# A helical minibinder against a Desulfovibrio LprI family protein

The surface covered by the binder was a mostly helical face of a lysozyme inhibitor LprI family protein from Desulfovibrio. Small and aliphatic side chains ran through its middle, with charged groups toward either end. The binder, a 69-residue miniprotein, lay against it with its first two helices and the loop between them.

Target sequence: MNPPTGSQSTAPDADQDDFSPAQADSLFSPAYQACMDRAAGVTTDMQDCIAAELERLEKVIALKQVALAPVLGEERAKSLHEAVVAWESLRKNGSSAMYDPDGGTLSPLIASMWYLEQTARMAQWLNNLGENAE

Starting binder: QSIEEYAKIILSRLKRLIDVVDEEEMEEAIRIAKDAMRREADDDDDDIYEDFLDELEEIWEEYKRRRRQ

Here is the predicted structure of the unmutated complex.
């Protein structure tokens, strides 16, 4: 790594570090990450962390949809509306597909984490859409 | 395509905020919605804009009613 001259270390490949794994890991708030660390694998505590982060992200998504209307204008706002409606169905049904009724207590957790990840990615997309439209 | 459809989309998104946002956020969202409609409405759309403002007031009254509860 390095260096303030690029802030690189000698171990990791720079091209790899420029790319998605770190960005995917930052989809969630520091509060969520701390909450999950404190949960220490306890499923009910992890579900509480997921619920709190979902509340935060759904508020971001809801507010951003209103904020984007004037930025996008009439035709693009309609396209966004239809995309969000389809996405809501995808998130719900995809989470249901992730749930294995025979999978014990981990199965609901896996479905909830997938649901949360989809929610975080939507929030990220809407934030990026607003920046590019400006 | 029509400004009526645009208004309906904006109003439907505002209604989804009622249970989600605090009062300051709701007031800001309503302001943004008014500005969005003002940008698209022309002189021939005054009645549509007035109807939109009436529906906004109903949404605001519903927000306040749910918060009293």
């Amino acid at each position: 790594m390095n260096p303030p001259t690029g802030s690189q270390s000698t171990a990791p490949d720079a091209d790899q570090d420029d790319f998605s794994p770190a960005q995917a890991d930052s989809l969630f708030s520091p509060a969520y990450q701390a909450c999950m660390d404190r949960a220490a694998g306890v499923t009910t505590d992890m579900q509480d962390c997921i619920a709190a982060e979902l509340e935060r992200l759904e508020k971001v998504i809801a507010l951003k949809q209103v904020a984007l209307a004037p930025v996008l204008g009439e035709e693009r706002a309609k396209s966004l509306h239809e995309a969000v409606v389809a996405w809501e169905s995808l998130r719900k049904n995809g989470s249901s597909a992730m749930y294995d009724p025979d999978g014990g207590t981990l199965s609901p957790l896996i479905a909830s984490m997938w649901y949360l990840e989809q929610t975080a990615r939507m929030a990220q997309w809407l934030n990026n859409l607003g920046e590019n439209a400006e | 395509q029509s400004i009526e459809e645009y208004a309906k989309i904006i109003l439907s998104r505002l209604k989804r905020l009622i249970d989600v946002v605090d009062e300051e956020e709701m007031e800001e969202a309503i302001r943004i919605a008014k500005d969005a409609m003002r940008r698209e409405a022309d002189d021939d759309d005054d009645d549509i804009y007035e109807d939109f403002l009436d529906e906004l007031e109903e949404i605001w009254e519903e927000y306040k009613r749910r918060r009293r509860q």

Every structure and outcome described here is a prediction, unsupported by any measurement of affinity. Each round made one replacement in the binder and compared the result with the parent sequence, meaning the best design up to that point.

## Along the first helix

In round 1, V20I was predicted to strengthen binding. Both valine and isoleucine rested against target K59, whose long hydrocarbon stem offers a nonpolar surface despite its charged tip. The extra carbon of isoleucine probably covered that stem better, and the variant became the parent sequence.

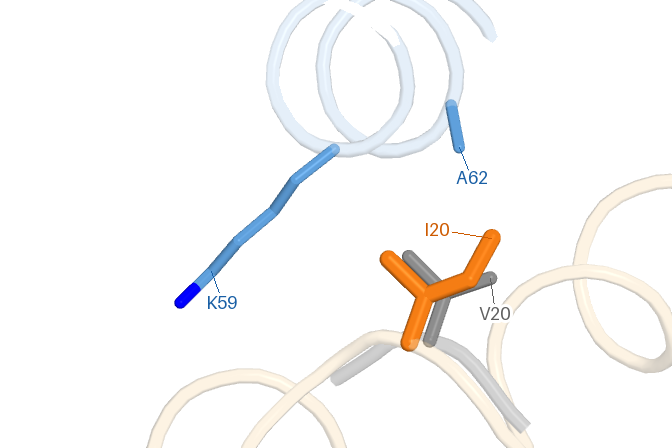
V20I beside target K59 and A62, with the old side chain in gray, the new one in orange and target residues in blue. Here and below, any dashes link polar atoms that lie close in one sampled model; the text goes by what most predictions agree on, which may be fewer bonds.

Round 2 tried I3F, which ranked worse. The backbone of I3 had formed a hydrogen bond with target E74, whereas phenylalanine only grazed that residue. The ring apparently found nothing useful to cover, and isoleucine stayed.

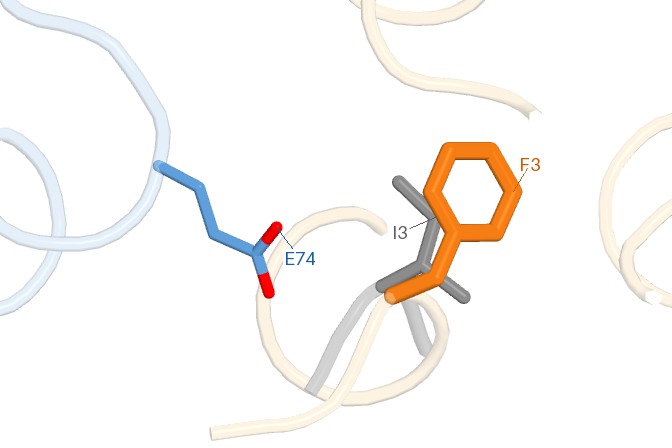
I3F next to target E74.

K15R, in round 3, left predicted binding essentially unchanged and was not adopted. Neither side chain made lasting contact with the target, so exchanging one positive group for another had little to act on.

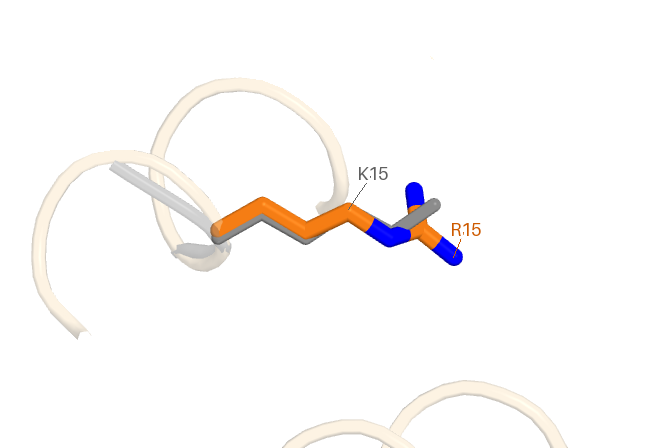
K15R, with no target residue near enough to be drawn.

The replacement in round 4, I10L, ranked about level with the parent sequence. Isoleucine had leaned on target A69, and its isomer leucine scarcely reached it. That contact seemed to contribute little, and I10 remained.

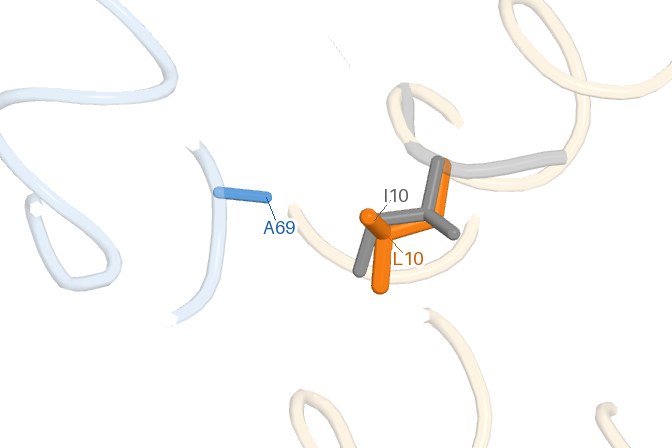
I10L beside target A69.

Round 5 introduced R16K, with no appreciable change in predicted binding. Arginine had formed a salt bridge with target E88, which the shorter lysine merely brushed.

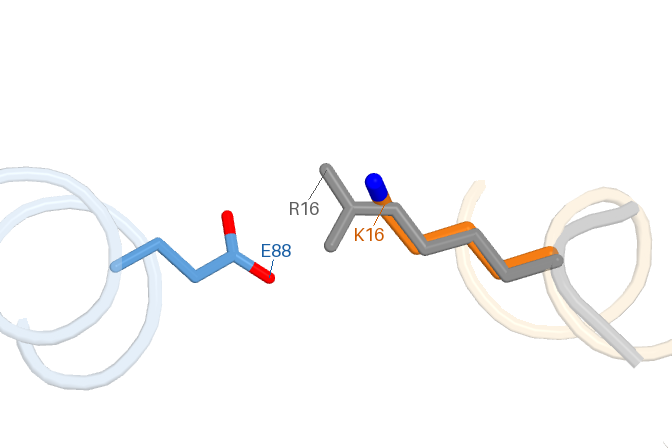
R16K opposite target E88.

R16A followed in round 6 and also ranked about the same. Alanine gave up both the charge and any steady contact with the target. The bridge to target E88 thus appeared dispensable, perhaps because water competes well for exposed charges. Neither replacement of R16 was kept.

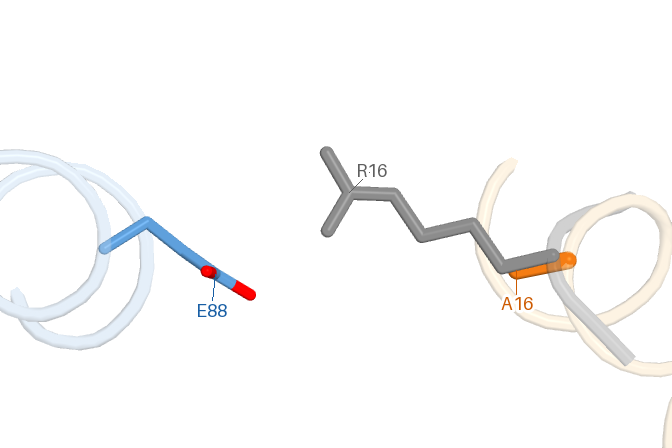
R16A opposite target E88.

## The target's turn and its aliphatic patch

In round 7, Y6W was predicted to weaken binding sharply. Tyrosine had nestled against target G73, E74 and A77, where the chain turns between helices, and donated a hydrogen bond to the backbone of target A69. Tryptophan still touched A69, E74 and A77 but lost that bond and the G73 contact. Its larger ring, with a differently placed donor, probably fitted the turn poorly.

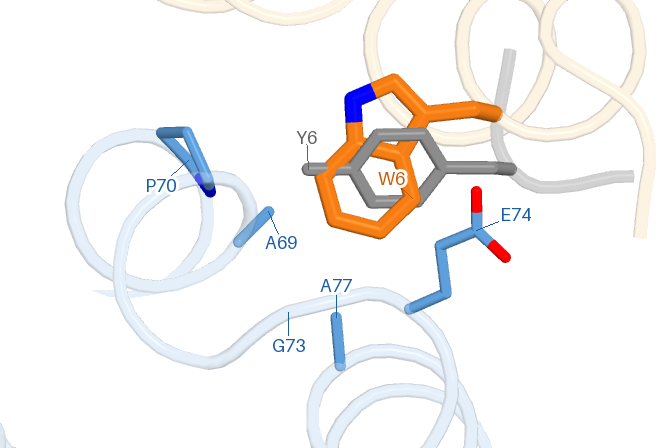
Y6W among target A69, P70, G73, E74 and A77.

Round 8 made the replacement V21I, which ranked far worse. Isoleucine at this binder loop position met target K59 and L63, just as valine had, so the contacts alone did not explain the drop. One possibility is that the loop had no room for another carbon.

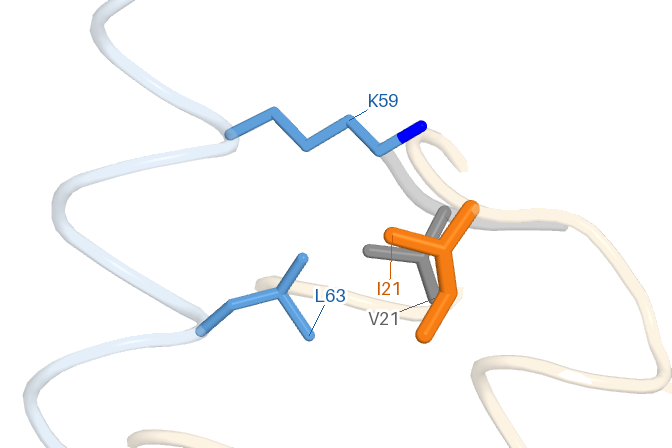
V21I against target K59 and L63.

A36M, in round 9, was predicted to diminish binding greatly. Alanine in the binder's second helix had sat against target P70, but with methionine no reliable bound arrangement emerged. A long side chain may have held the helix away from the rigid proline ring.

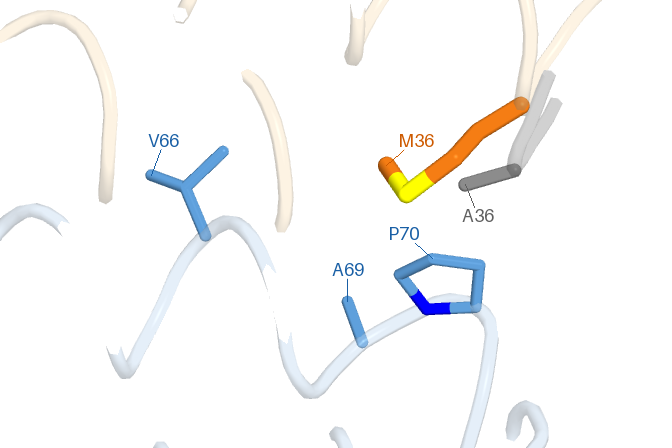
A36M near target V66, A69 and P70.

Round 10 tested E5F, and it ranked much worse. Glutamate had both lain along target K78 and paired with its charge. Phenylalanine preserved only the nonpolar contact. Although it also removed a negative charge from near target E82, losing the salt bridge probably outweighed that relief.

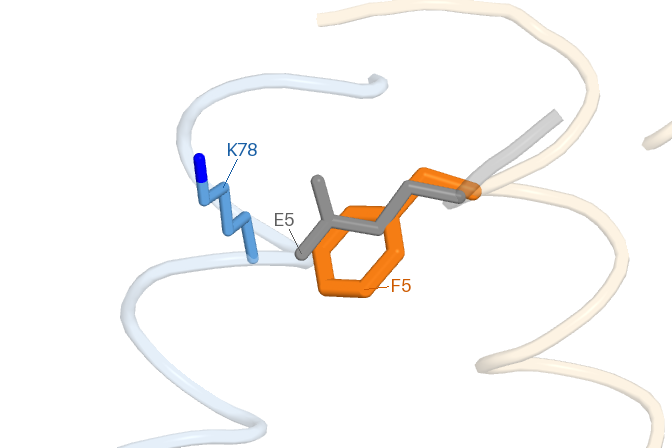
E5F beside target K78.

With L17V in round 11, predicted binding weakened markedly. Leucine had spanned target A62 and L63, while the shorter valine reached only A62. The lost hydrophobic contact was a likely cause, perhaps compounded by valine's lower preference for helices.

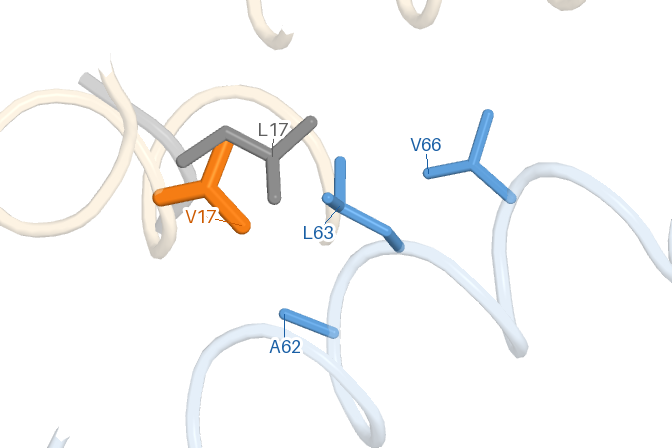
L17V facing target A62, L63 and V66.

Y6H, the replacement in round 12, ranked far below the parent sequence. The complex could no longer be modelled with confidence. Histidine offers a ring and a hydrogen-bond donor, but it was probably too short to reach the backbone of target A69 as tyrosine had.

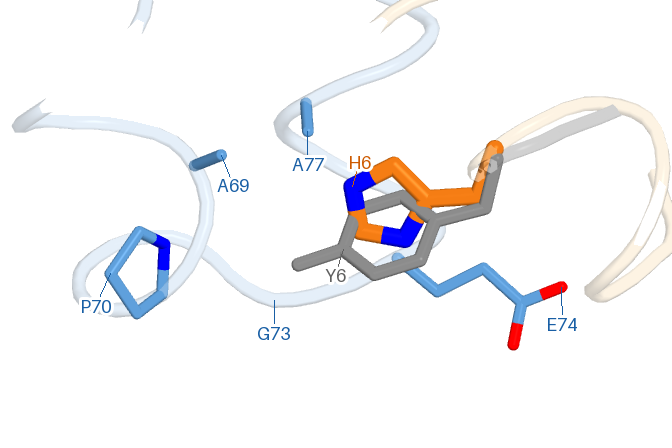
Y6H laid onto the earlier design's pose, near target A69, G73, E74 and A77.

In round 13, V21L was predicted to diminish binding severely. Where valine had fitted against target K59 and L63, leucine left the binder without a dependable placement. Both larger side chains had now fared badly here, which suggested a size limit.

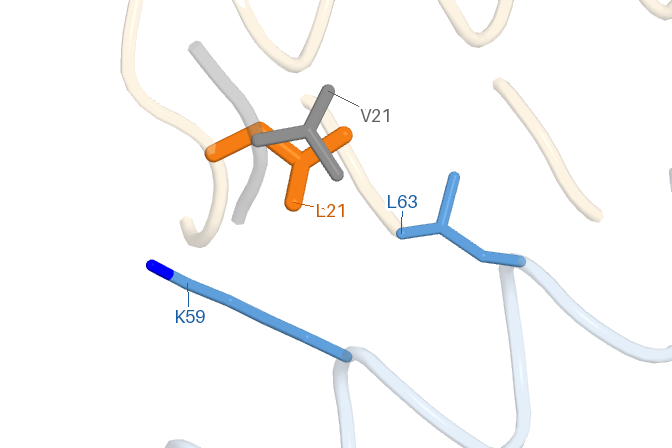
V21L beside target K59 and L63.

Round 14 brought Y6D, which ranked far worse and likewise yielded no trustworthy complex. Aspartate had no ring to lay across the turn, could not donate to the backbone of target A69, and would put a negative charge near target E74. All the replacements at this position pointed to a need for tyrosine's particular shape and hydroxyl group.

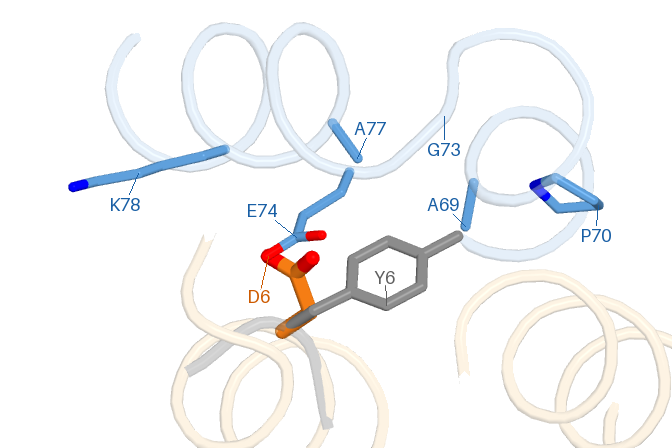
Y6D laid onto the earlier design's pose, near target A69, G73, E74, A77 and K78.

A36V, in round 15, made little difference to predicted binding. Valine kept the contact with target P70 and added target A69, while binder I3 lost its hydrogen bond to target E74 and binder E5 no longer lay along target K78. These shifts may have cancelled out, and the site seemed to admit a compact branch though not methionine's length. The parent sequence still carried only V20I.

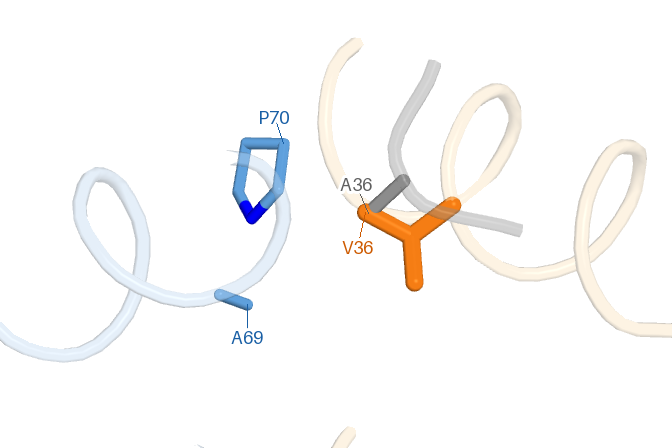
A36V against target A69 and P70.

## The centre of the face and its flanks

In round 16, R13L was predicted to boost binding. Arginine had lain against target Q65 and made hydrogen bonds to it and to target H81. Leucine surrendered those bonds, stayed against Q65 and gained contact with target V66. Burying a compact nonpolar group probably paid better than confining a flexible, charged one, even though binder I10 and E25 slipped away from target A69 and L63, respectively. This variant became the parent sequence.

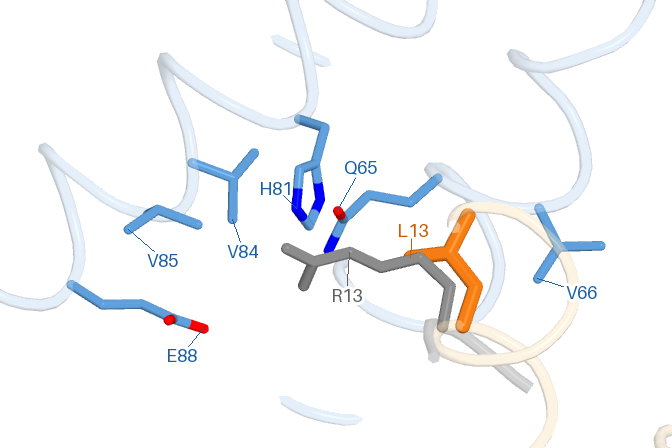
R13L among target Q65, V66, H81, V84, V85 and E88.

Round 17 applied I3F to the new parent sequence, and it again ranked worse. This time the backbone hydrogen bond to target E74 survived, so its loss could not account for both results. The contacts gave no clear reason for the preference for isoleucine, which was retained.

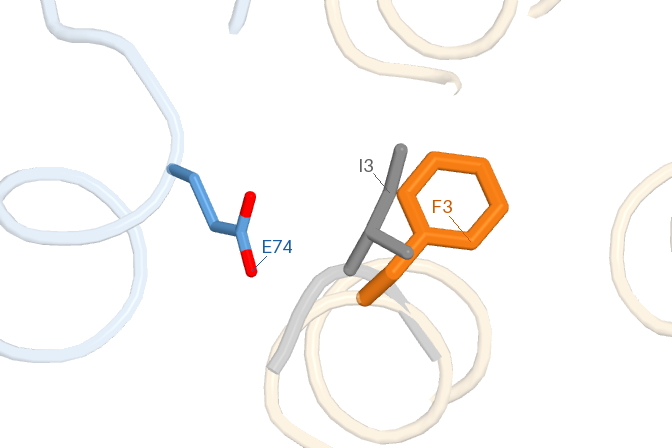
I3F beside target E74.

The reversion I20V, in round 18, was predicted to weaken binding and was discarded. Valine still touched target K59, presumably covering less of it. The advantage of isoleucine therefore held with either arginine or leucine at binder position 13.

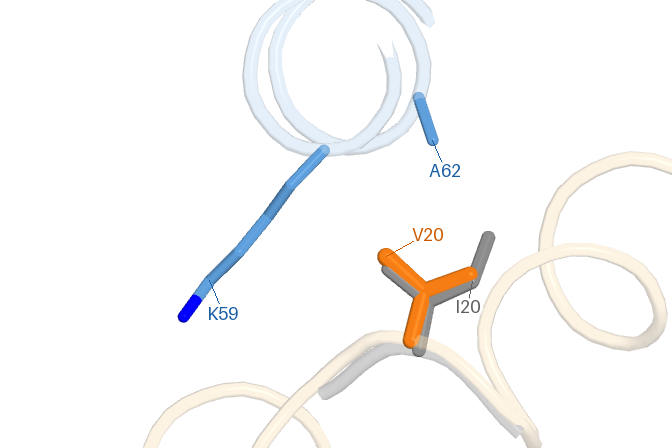
I20V beside target K59 and A62.

In round 19, V21A ranked about the same as the parent sequence and was not adopted. Alanine lost valine's contacts with target K59 and L63, and binder L14 left target V66, while binder E25 regained L63. Position 21 thus seemed far more sensitive to excess bulk than to missing contact.

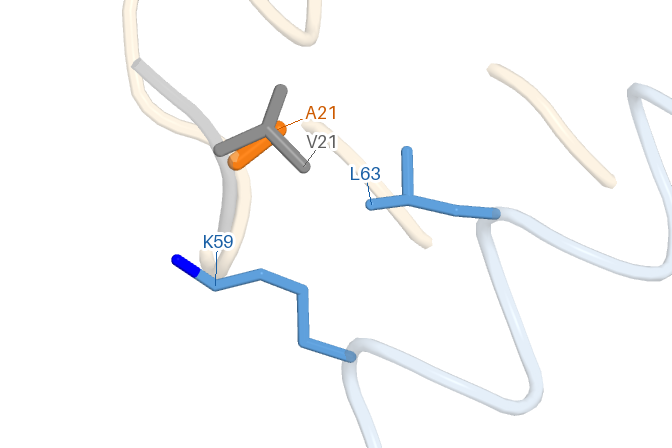
V21A near target K59 and L63.

## The interface as a whole

The best design was that of round 16, carrying V20I and R13L. It ranked far better than the starting binder, and its interface was modelled with confidence.

Final binder: QSIEEYAKIILSLLKRLIDIVDEEEMEEAIRIAKDAMRREADDDDDDIYEDFLDELEEIWEEYKRRRRQ

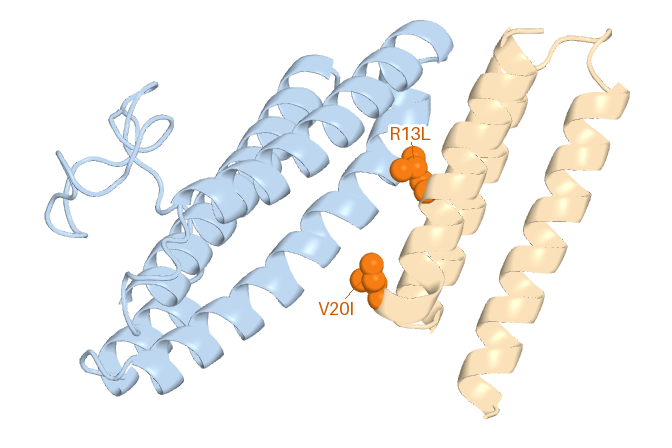
The final complex, with the target in pale blue, the binder in pale orange and the side chains changed from the start, L13 and I20, as orange spheres.

The predictions favored an aliphatic stripe along the binder's first helix: leucine at 13 against target Q65 and V66, leucine at 17 across target A62 and L63, and isoleucine at 20 on target K59. Binder I9, L14 and I32 also lay against the target, but were never varied.

Near the binder's N-terminus, the predictions favored tyrosine at 6, bonded to the backbone of target A69, and glutamate at 5, paired with target K78. Binder positions 10, 15 and 16 tolerated the replacements tried, so a modelled salt bridge was not in itself a sign of importance.

Where the binder met target K59, L63 and P70, the predictions favored valine or alanine at positions 21 and 36. The choices they argued against were isoleucine or leucine at 21, methionine at 36, valine at 17, phenylalanine at 3 or 5, and tryptophan, histidine or aspartate in place of binder Y6.